# Reading the interface between a minibinder and UspA

The starting design is a 94-residue minibinder that lays one strand alongside a strand of its target, the universal stress protein UspA from Burkholderiaceae. All structures and binding outcomes here are computed, and none is measured.

Target sequence: MNSDQRILIYYDGSAEAKSALVRAGRMAVALDAHTHVLTVVDTGTSVVSTAGLLCDLAYVGIENTTRDLLKEALDQMSESGIVVSGHIAVGNVVESIARHAEMLDVDLLVVGYRNRRGFARWLGGAATYTGLVERAKGRTVVTVPLE

Starting binder: MEELLKKYGFIPGTIPVTIFGEDKLEAMILAGSMVLGEEVSEDDFKYIDSITDENGVEIHIYKVKLKDRTEYVAFKIDKKFDSVSGLKLTKELN

Modelled complex:
């Protein structure tokens, strides 16, 4: 049977994101899924002012770093024969992920998770993931913990 | 977008950069600056062509004259999601 599964992976180059990329790759192969990798230049807001943002982003390093990061992930997935597409967004991380999941009509959303020392005191990250689940609008959210 | 790019012998040359927001012009300037790696302004863009698909998504191609080179960019403008996605174009090598 033909599978039209689509996967969105958030990738920021962190150890947890690298672990999630490996897991997502195995899922993509198993499901024969078209896979989207998203990296976000985090501004903390969904509204972007060109003048203010360009003062910080005019440095080629921000664009180059983001591009190199994403290329690393795309190359890794392509080596496994996965159909993969890359995306860069500028804005709020959670909102960018949720909007891309809707815009690309994905079935699975994969994010990495790290259990930091004193996990209960760092629930800010858990609150972020809770907000993502609510905005996923019934899509399957897969969290991949880093040991 | 493939149809329009093929008409001019272009293929995508970068990963698309997506900006969300109601100000489409600002989003185009920002996305264009990021994919080109240089600050550009509205006046640097020269319109080439556009198409609107069946869902109302607009695809635009612009020529951008920079200090030391000429580049081409495409924008995908989706009013349903208040998004502008931009990417740099390169020439098909066939």
């Amino acid at each position: 049977m033909n599978s039209d599964q689509r996967i969105l992976i958030y990738y920021d180059g962190s150890a947890e994101a690298k672990s999630a990329l490996v897991r997502a790759g195995r899922m993509a192969v198993a499901l024969d899924a078209h896979t989207h990798v998203l990296t976000v230049v985090d501004t903390g807001t969904s509204v972007v002012s060109t003048a203010g943002l360009l003062c910080d982003l005019a440095y080629v390093g921000i664009e180059n770093t983001t591009r190199d990061l994403l290329k690393e992930a795309l190359d890794q997935m392509s080596e496994s024969g996965i159909v993969v597409s890359g995306h860069i967004a500028v804005g709020n991380v959670v909102e960018s992920i949720a909007r891309h999941a809707e815009m690309l009509d994905v079935d699975l959303l994969v994010v990495g998770y790290r259990n930091r020392r004193g996990f209960a005191r760092w629930l800010g990250g858990a609150a972020t993931y809770t907000g993502l689940v609510e905005r996923a609008k019934g899509r399957t959210v897969v969290t991949v913990p880093l040991e | 977008m493939e149809e329009l790019l093929k008409k001019y012998g272009f293929i995508p040359g970068t990963i698309p950069v997506t900006i969300f927001g109601e100000d489409k012009l600002e989003a185009m300037i920002l996305a264009g600056s990021m994919v080109l790696g240089e600050e550009v302004s509205e006046d640097d863009f020269k319109y080439i062509d556009s198409i609107t698909d069946e869902n109302g998504v607009e695809i635009h191609i612009y020529k951008v004259k920079l200090k030391d080179r000429t580049e081409y960019v495409a924008f995908k403008i989706d009013k349903k999601f208040d998004s502008v996605s931009g990417l740099k174009l390169t020439k098909e090598l066939n």

The backbones of binder residues Pro16 and Thr18 hydrogen-bond to the target strand at Ile88 and Val90. On one side of this pairing, the binder's Phe20 and Phe81 rest against the target helix carrying Arg99, His100 and Met103. On the other, a binder helix brings Leu30, Ser33 and Met34 against a greasy patch that includes the target's Val48, Leu53, Leu54 and Val90.

Each step swaps binder residues in the working design, meaning the best one so far, and is compared with it.

## 1. T14F, F20W and E39W

These swaps together come out behind in the prediction. The binder's Trp20 reaches the same target residues as Phe20, and loop position 14 still has no lasting contact. Trp39 trades the target's Leu54 for Tyr59, while binder Leu30 loses Leu53 and binder Glu26 loses its hydrogen bond to Thr50. The added bulk may unsettle existing contacts, but no single swap can be blamed.

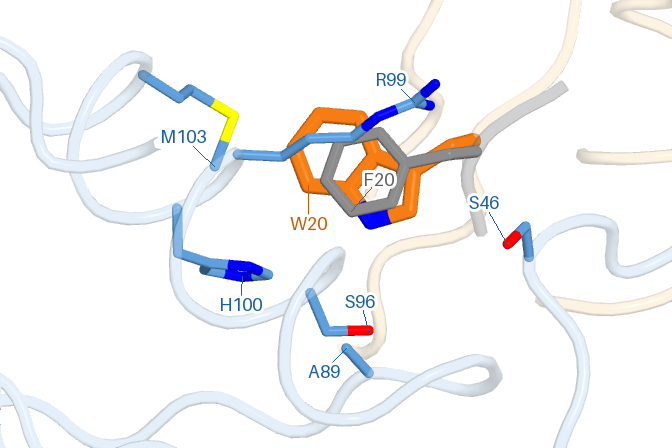
F20W near the target's Arg99, His100 and Met103, with the old side chain gray, the new one orange and target residues blue. Here and below, any dashes link polar atoms that lie close in one sampled model; the text follows the consensus of the predictions, so the two can differ.

## 2. P16G, E39Q and F81M

The prediction puts this trio behind. Met81 preserves the contacts of Phe81, Gly16 adds a backbone hydrogen bond to the target's Gly86, and Gln39 only grazes the target. However, the binder shifts, and its Thr18 loses the backbone bond to Val90. Pairing gained at one end of the strand may not repay pairing lost at the other.

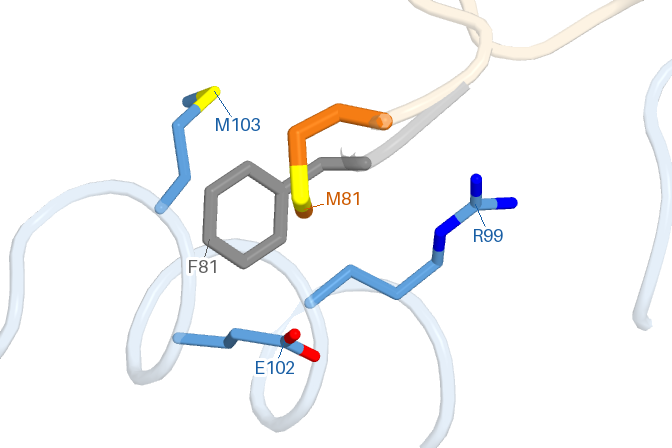
F81M beside the target's Arg99, Glu102 and Met103.

## 3. E38D

E38D comes out ahead in the prediction and enters the working design. The shorter acidic side chain, in a binder loop, just brushes the target's Ala58, where glutamate had no steady partner. Binder Leu30 gains Val90, but other contacts disappear, including binder Glu39 against Leu54. The contacts offer no clear explanation for the gain.

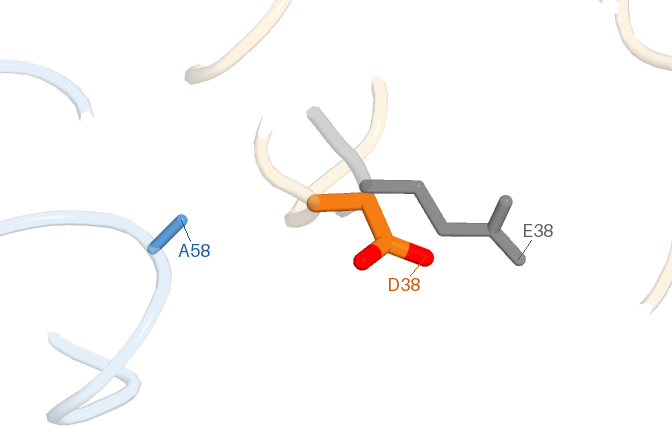
E38D near the target's Ala58.

## 4. T18Y

With T18Y, the design falls far behind in the prediction. Thr18 sits in the paired strand, bonding through its backbone to the target's Ile88 and Val90 and leaning on His100. The tyrosine variant cannot be placed on the target with confidence, so there are no new contacts to interpret. Threonine stays.

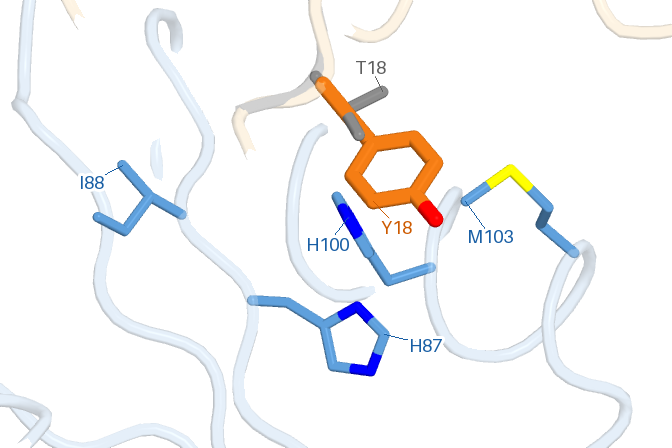
T18Y laid onto the earlier design's pose, with the target's His87, Ile88, His100 and Met103.

## 5. V35L

This swap comes out ahead in the prediction and is carried forward. In the binder helix, Val35 made a backbone hydrogen bond to the target's Arg67, whereas Leu35 only skims Glu63 and Arg67. Its neighbor Met34 now reaches the target's Val41, so the benefit may be indirect. Leucine also generally suits helices better than valine does.

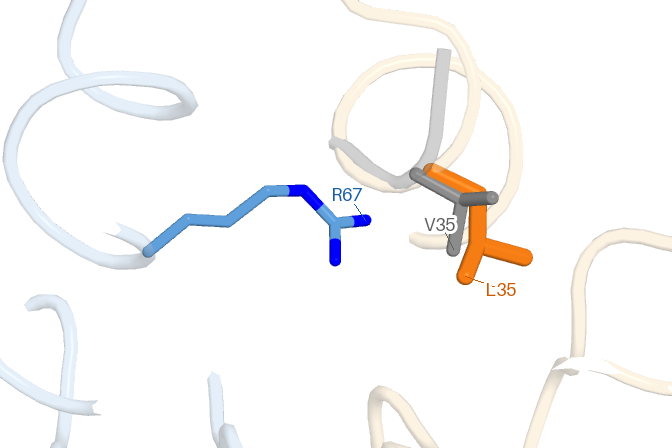
V35L beside the target's Arg67.

## 6. T18Y with Leu35 in place

Again the prediction leaves T18Y far behind. This time the ring can be placed: it keeps threonine's backbone bonds and His100 contact, and adds the target's His87, Ala89 and Met103. But the binder moves, its Phe20 loses Met103, and its Leu30 loses Leu53. In these surroundings, the ring seems to fit at the expense of other packing.

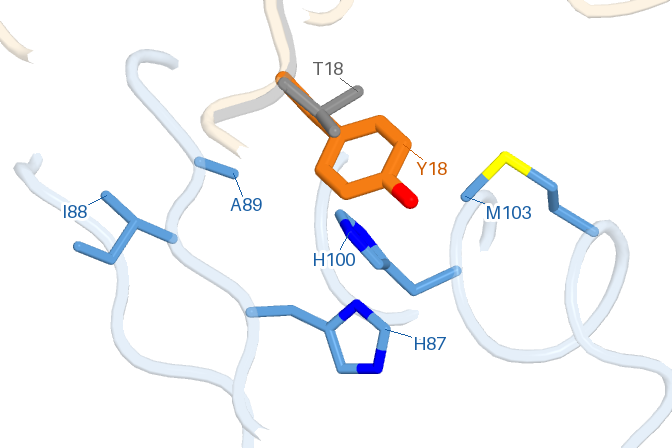
T18Y among the target's His87, Ile88, Ala89, His100 and Met103.

## 7. E26D

E26D comes out about level in the prediction, so the working design keeps glutamate. Glu26, in the binder helix, lies against the target's Thr50 and hydrogen-bonds to it. The shorter aspartate gives that up and merely grazes Val48, suggesting that this polar contact contributes little.

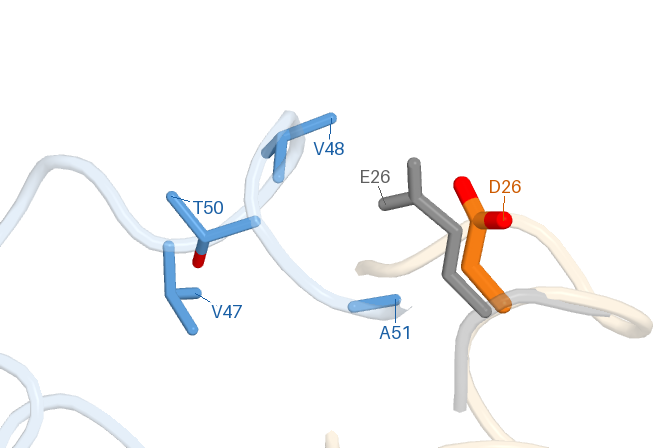
E26D near the target's Val47, Val48, Thr50 and Ala51.

## 8. I15F, V17M and M34F

This set lands behind in the prediction. Each new residue finds partners on the target: Phe15 trades His87 for Arg67, Leu74 and Gly86, Met17 adds Val90, and Phe34 keeps Val41 while exchanging Glu63 for Leu54, Ile62 and Val90. Meanwhile, binder Leu30 loses Leu53 and Val90. The larger side chains may collectively crowd it out.

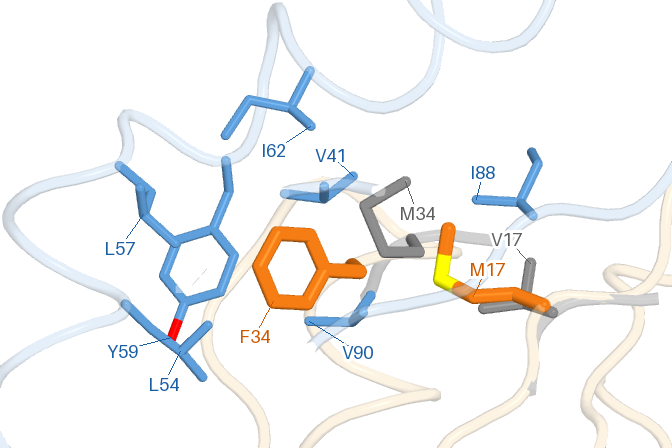
M34F and V17M with the target's Val41, Leu54, Ile62, Ile88 and Val90.

## 9. V17P

The proline variant comes out far behind in the prediction. Val17 lies against the target's Ile88, between the binder residues that pair with the target strand, and its replacement leaves no reliable binding pose. Proline lacks a backbone NH and restricts the chain's shape, so it probably distorts the strand.

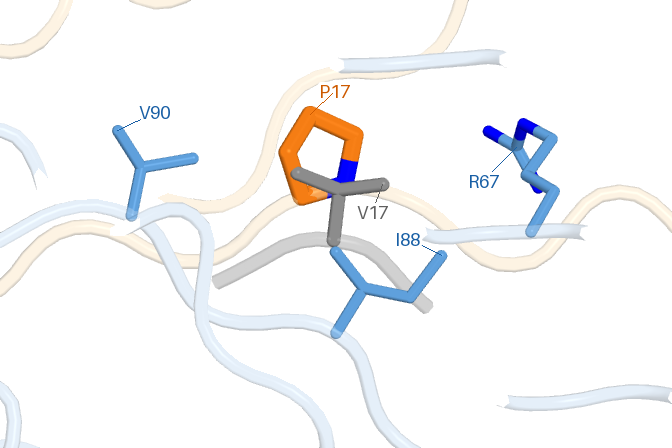
V17P with the target's Arg67, Ile88 and Val90.

## 10. F20L

F20L trails the working design in the prediction. The Phe20 ring covers the target's Arg99, His100 and Met103, while leucine keeps only Arg99 and picks up Glu95. Binder Leu30 and Met34 also lose Leu53 and Val41, respectively. A flat ring likely fits this helix surface better than a branched side chain.

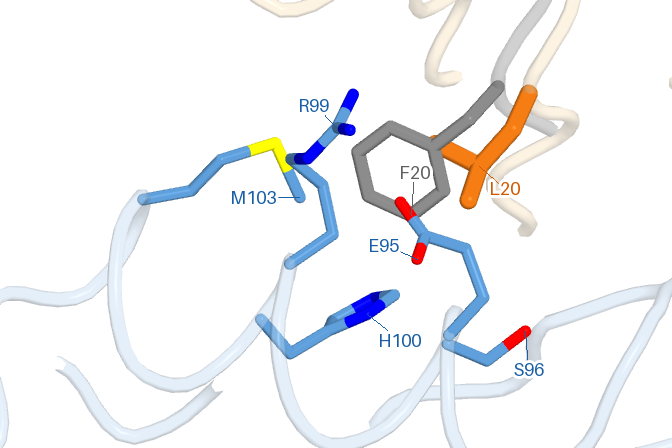
F20L beside the target's Glu95, Arg99, His100 and Met103.

## 11. L35M

The prediction finds little to separate these two, and leucine remains. Met35 brushes the target's Arg67, much as Leu35 did, and binder Leu30 gains Leu57. At this edge of the interface, either helix-friendly side chain appears to serve.

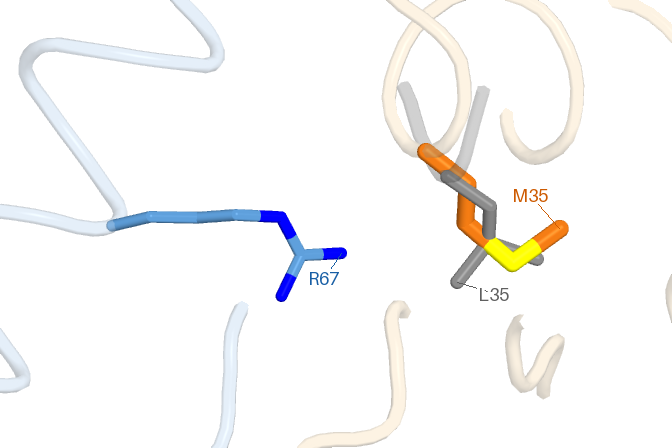
L35M next to the target's Arg67.

## 12. T18Y, F20Y and I29L

Together, these swaps come out ahead in the prediction, and all join the working design. Tyr18 keeps the backbone pairing and extends from the target's His100 to His87, Ala89 and Met103. Tyr20 retains Arg99 and His100, gives up Met103, and gains a hydrogen bond to His100. Leu29 has no steady contact, where isoleucine grazed Leu54. Elsewhere, binder Pro16 meets His87 and binder Asp82 forms a salt bridge with Arg99.

Since T18Y alone fell far behind, its value evidently depends on its companions. The tyrosines may share the helix surface well, but the effects of F20Y and I29L are not separated.

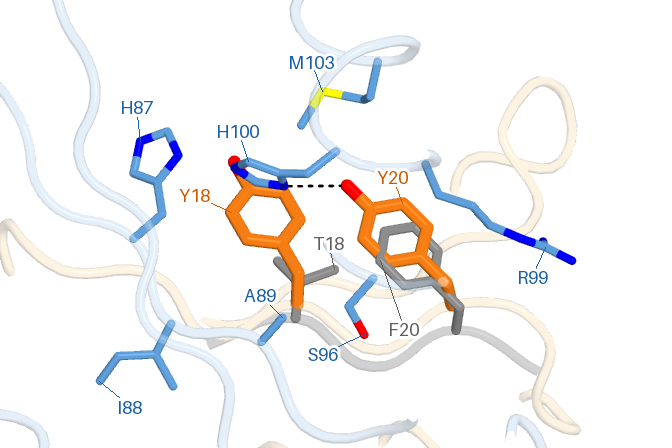
T18Y and F20Y with the target's His87, Ala89, Arg99, His100 and Met103.

## 13. Y18S

Serine here puts the design far behind in the prediction. The backbone bonds survive, but all the ring's packing vanishes. The binder shifts, its Pro16 leaves the target's His87, and its Met34 leaves Val41 and Ile62. In this version of the binder, the ring appears to hold an orientation that strand pairing alone cannot.

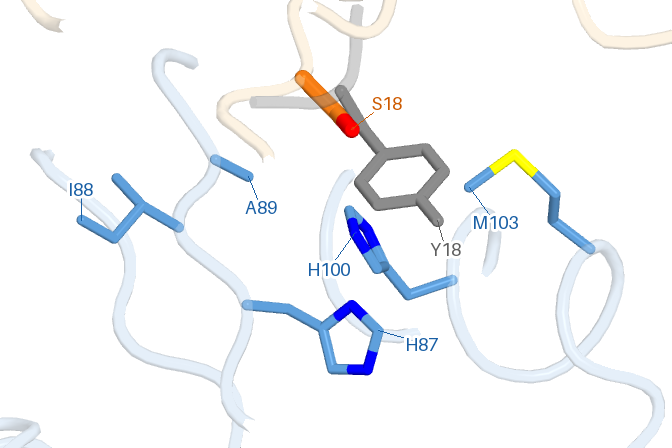
Y18S among the target's His87, Ile88, Ala89, His100 and Met103.

## 14. M34K

M34K comes out far behind in the prediction. From the binder helix, Met34 nestles among the target's Val41, Ile62, Glu63 and Thr66. With lysine, no dependable pose emerges. Although similar in length, lysine probably pays heavily for bringing a charge into this largely nonpolar spot, even with Glu63 nearby.

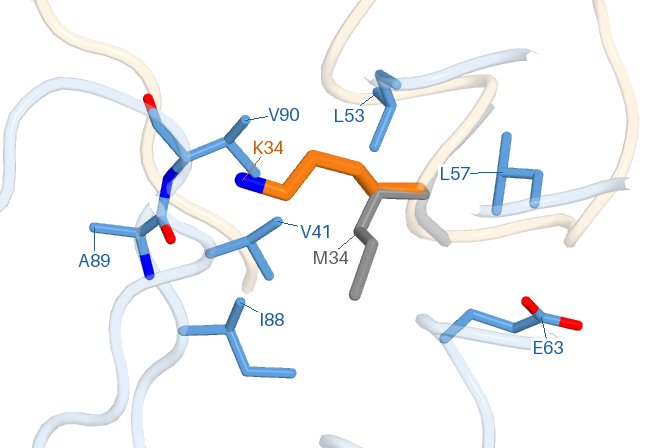
M34K laid onto the earlier design's pose, with the target's Val41, Leu53, Leu57, Glu63 and Val90.

## 15. Y20Q

The prediction places Y20Q far behind. Tyr20 lies against the target's Arg99 and His100 and hydrogen-bonds to the latter, while the glutamine variant has no trustworthy pose. Glutamine can form hydrogen bonds too, so the missing ring is the likelier problem, as F20L also suggested.

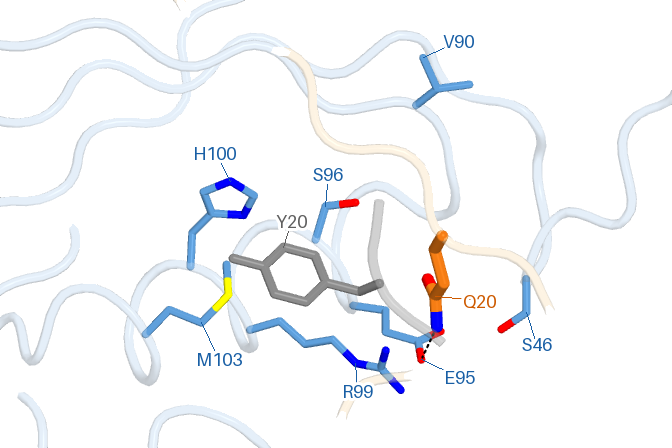
Y20Q near the target's Ser96, Arg99, His100 and Met103.

## What UspA asks of a binder

The best design is the one from step 12, carrying T18Y, F20Y, I29L, V35L and E38D. It comes out far ahead of the start in the prediction, with a confidently modelled interface.

Final binder: MEELLKKYGFIPGTIPVYIYGEDKLEAMLLAGSMLLGDEVSEDDFKYIDSITDENGVEIHIYKVKLKDRTEYVAFKIDKKFDSVSGLKLTKELN

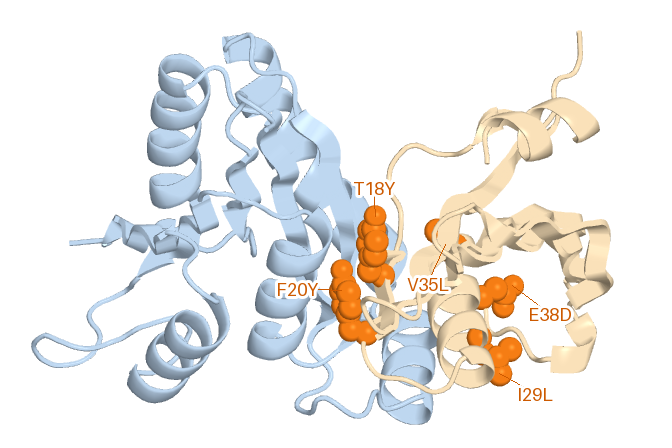
The final complex, with the target pale blue, the binder pale orange and the side chains that differ from the start as orange spheres.

The predictions favor an intact binder strand, paired through positions 16 and 18 with the target's Ile88 and Val90. Beside the target's His100, they favor an aromatic ring at 20, and tyrosine at 18 when accompanied by Tyr20 and Leu29. Binder Phe81 and Asp82 add packing and a salt bridge along that same target helix.

On the other flank, they favor nonpolar packing, with binder Leu30 against the target's Val48 and Leu53, and Met34 against Val41 and Ile62. The edges are more tolerant: glutamate or aspartate serves at 26, and leucine or methionine at 35.

They disfavor proline at 17, lysine at 34, leucine or glutamine at 20, and either introducing Tyr18 alone or shrinking it to serine once its companions are in place. Added bulk also deserves caution when it displaces packing that is already there.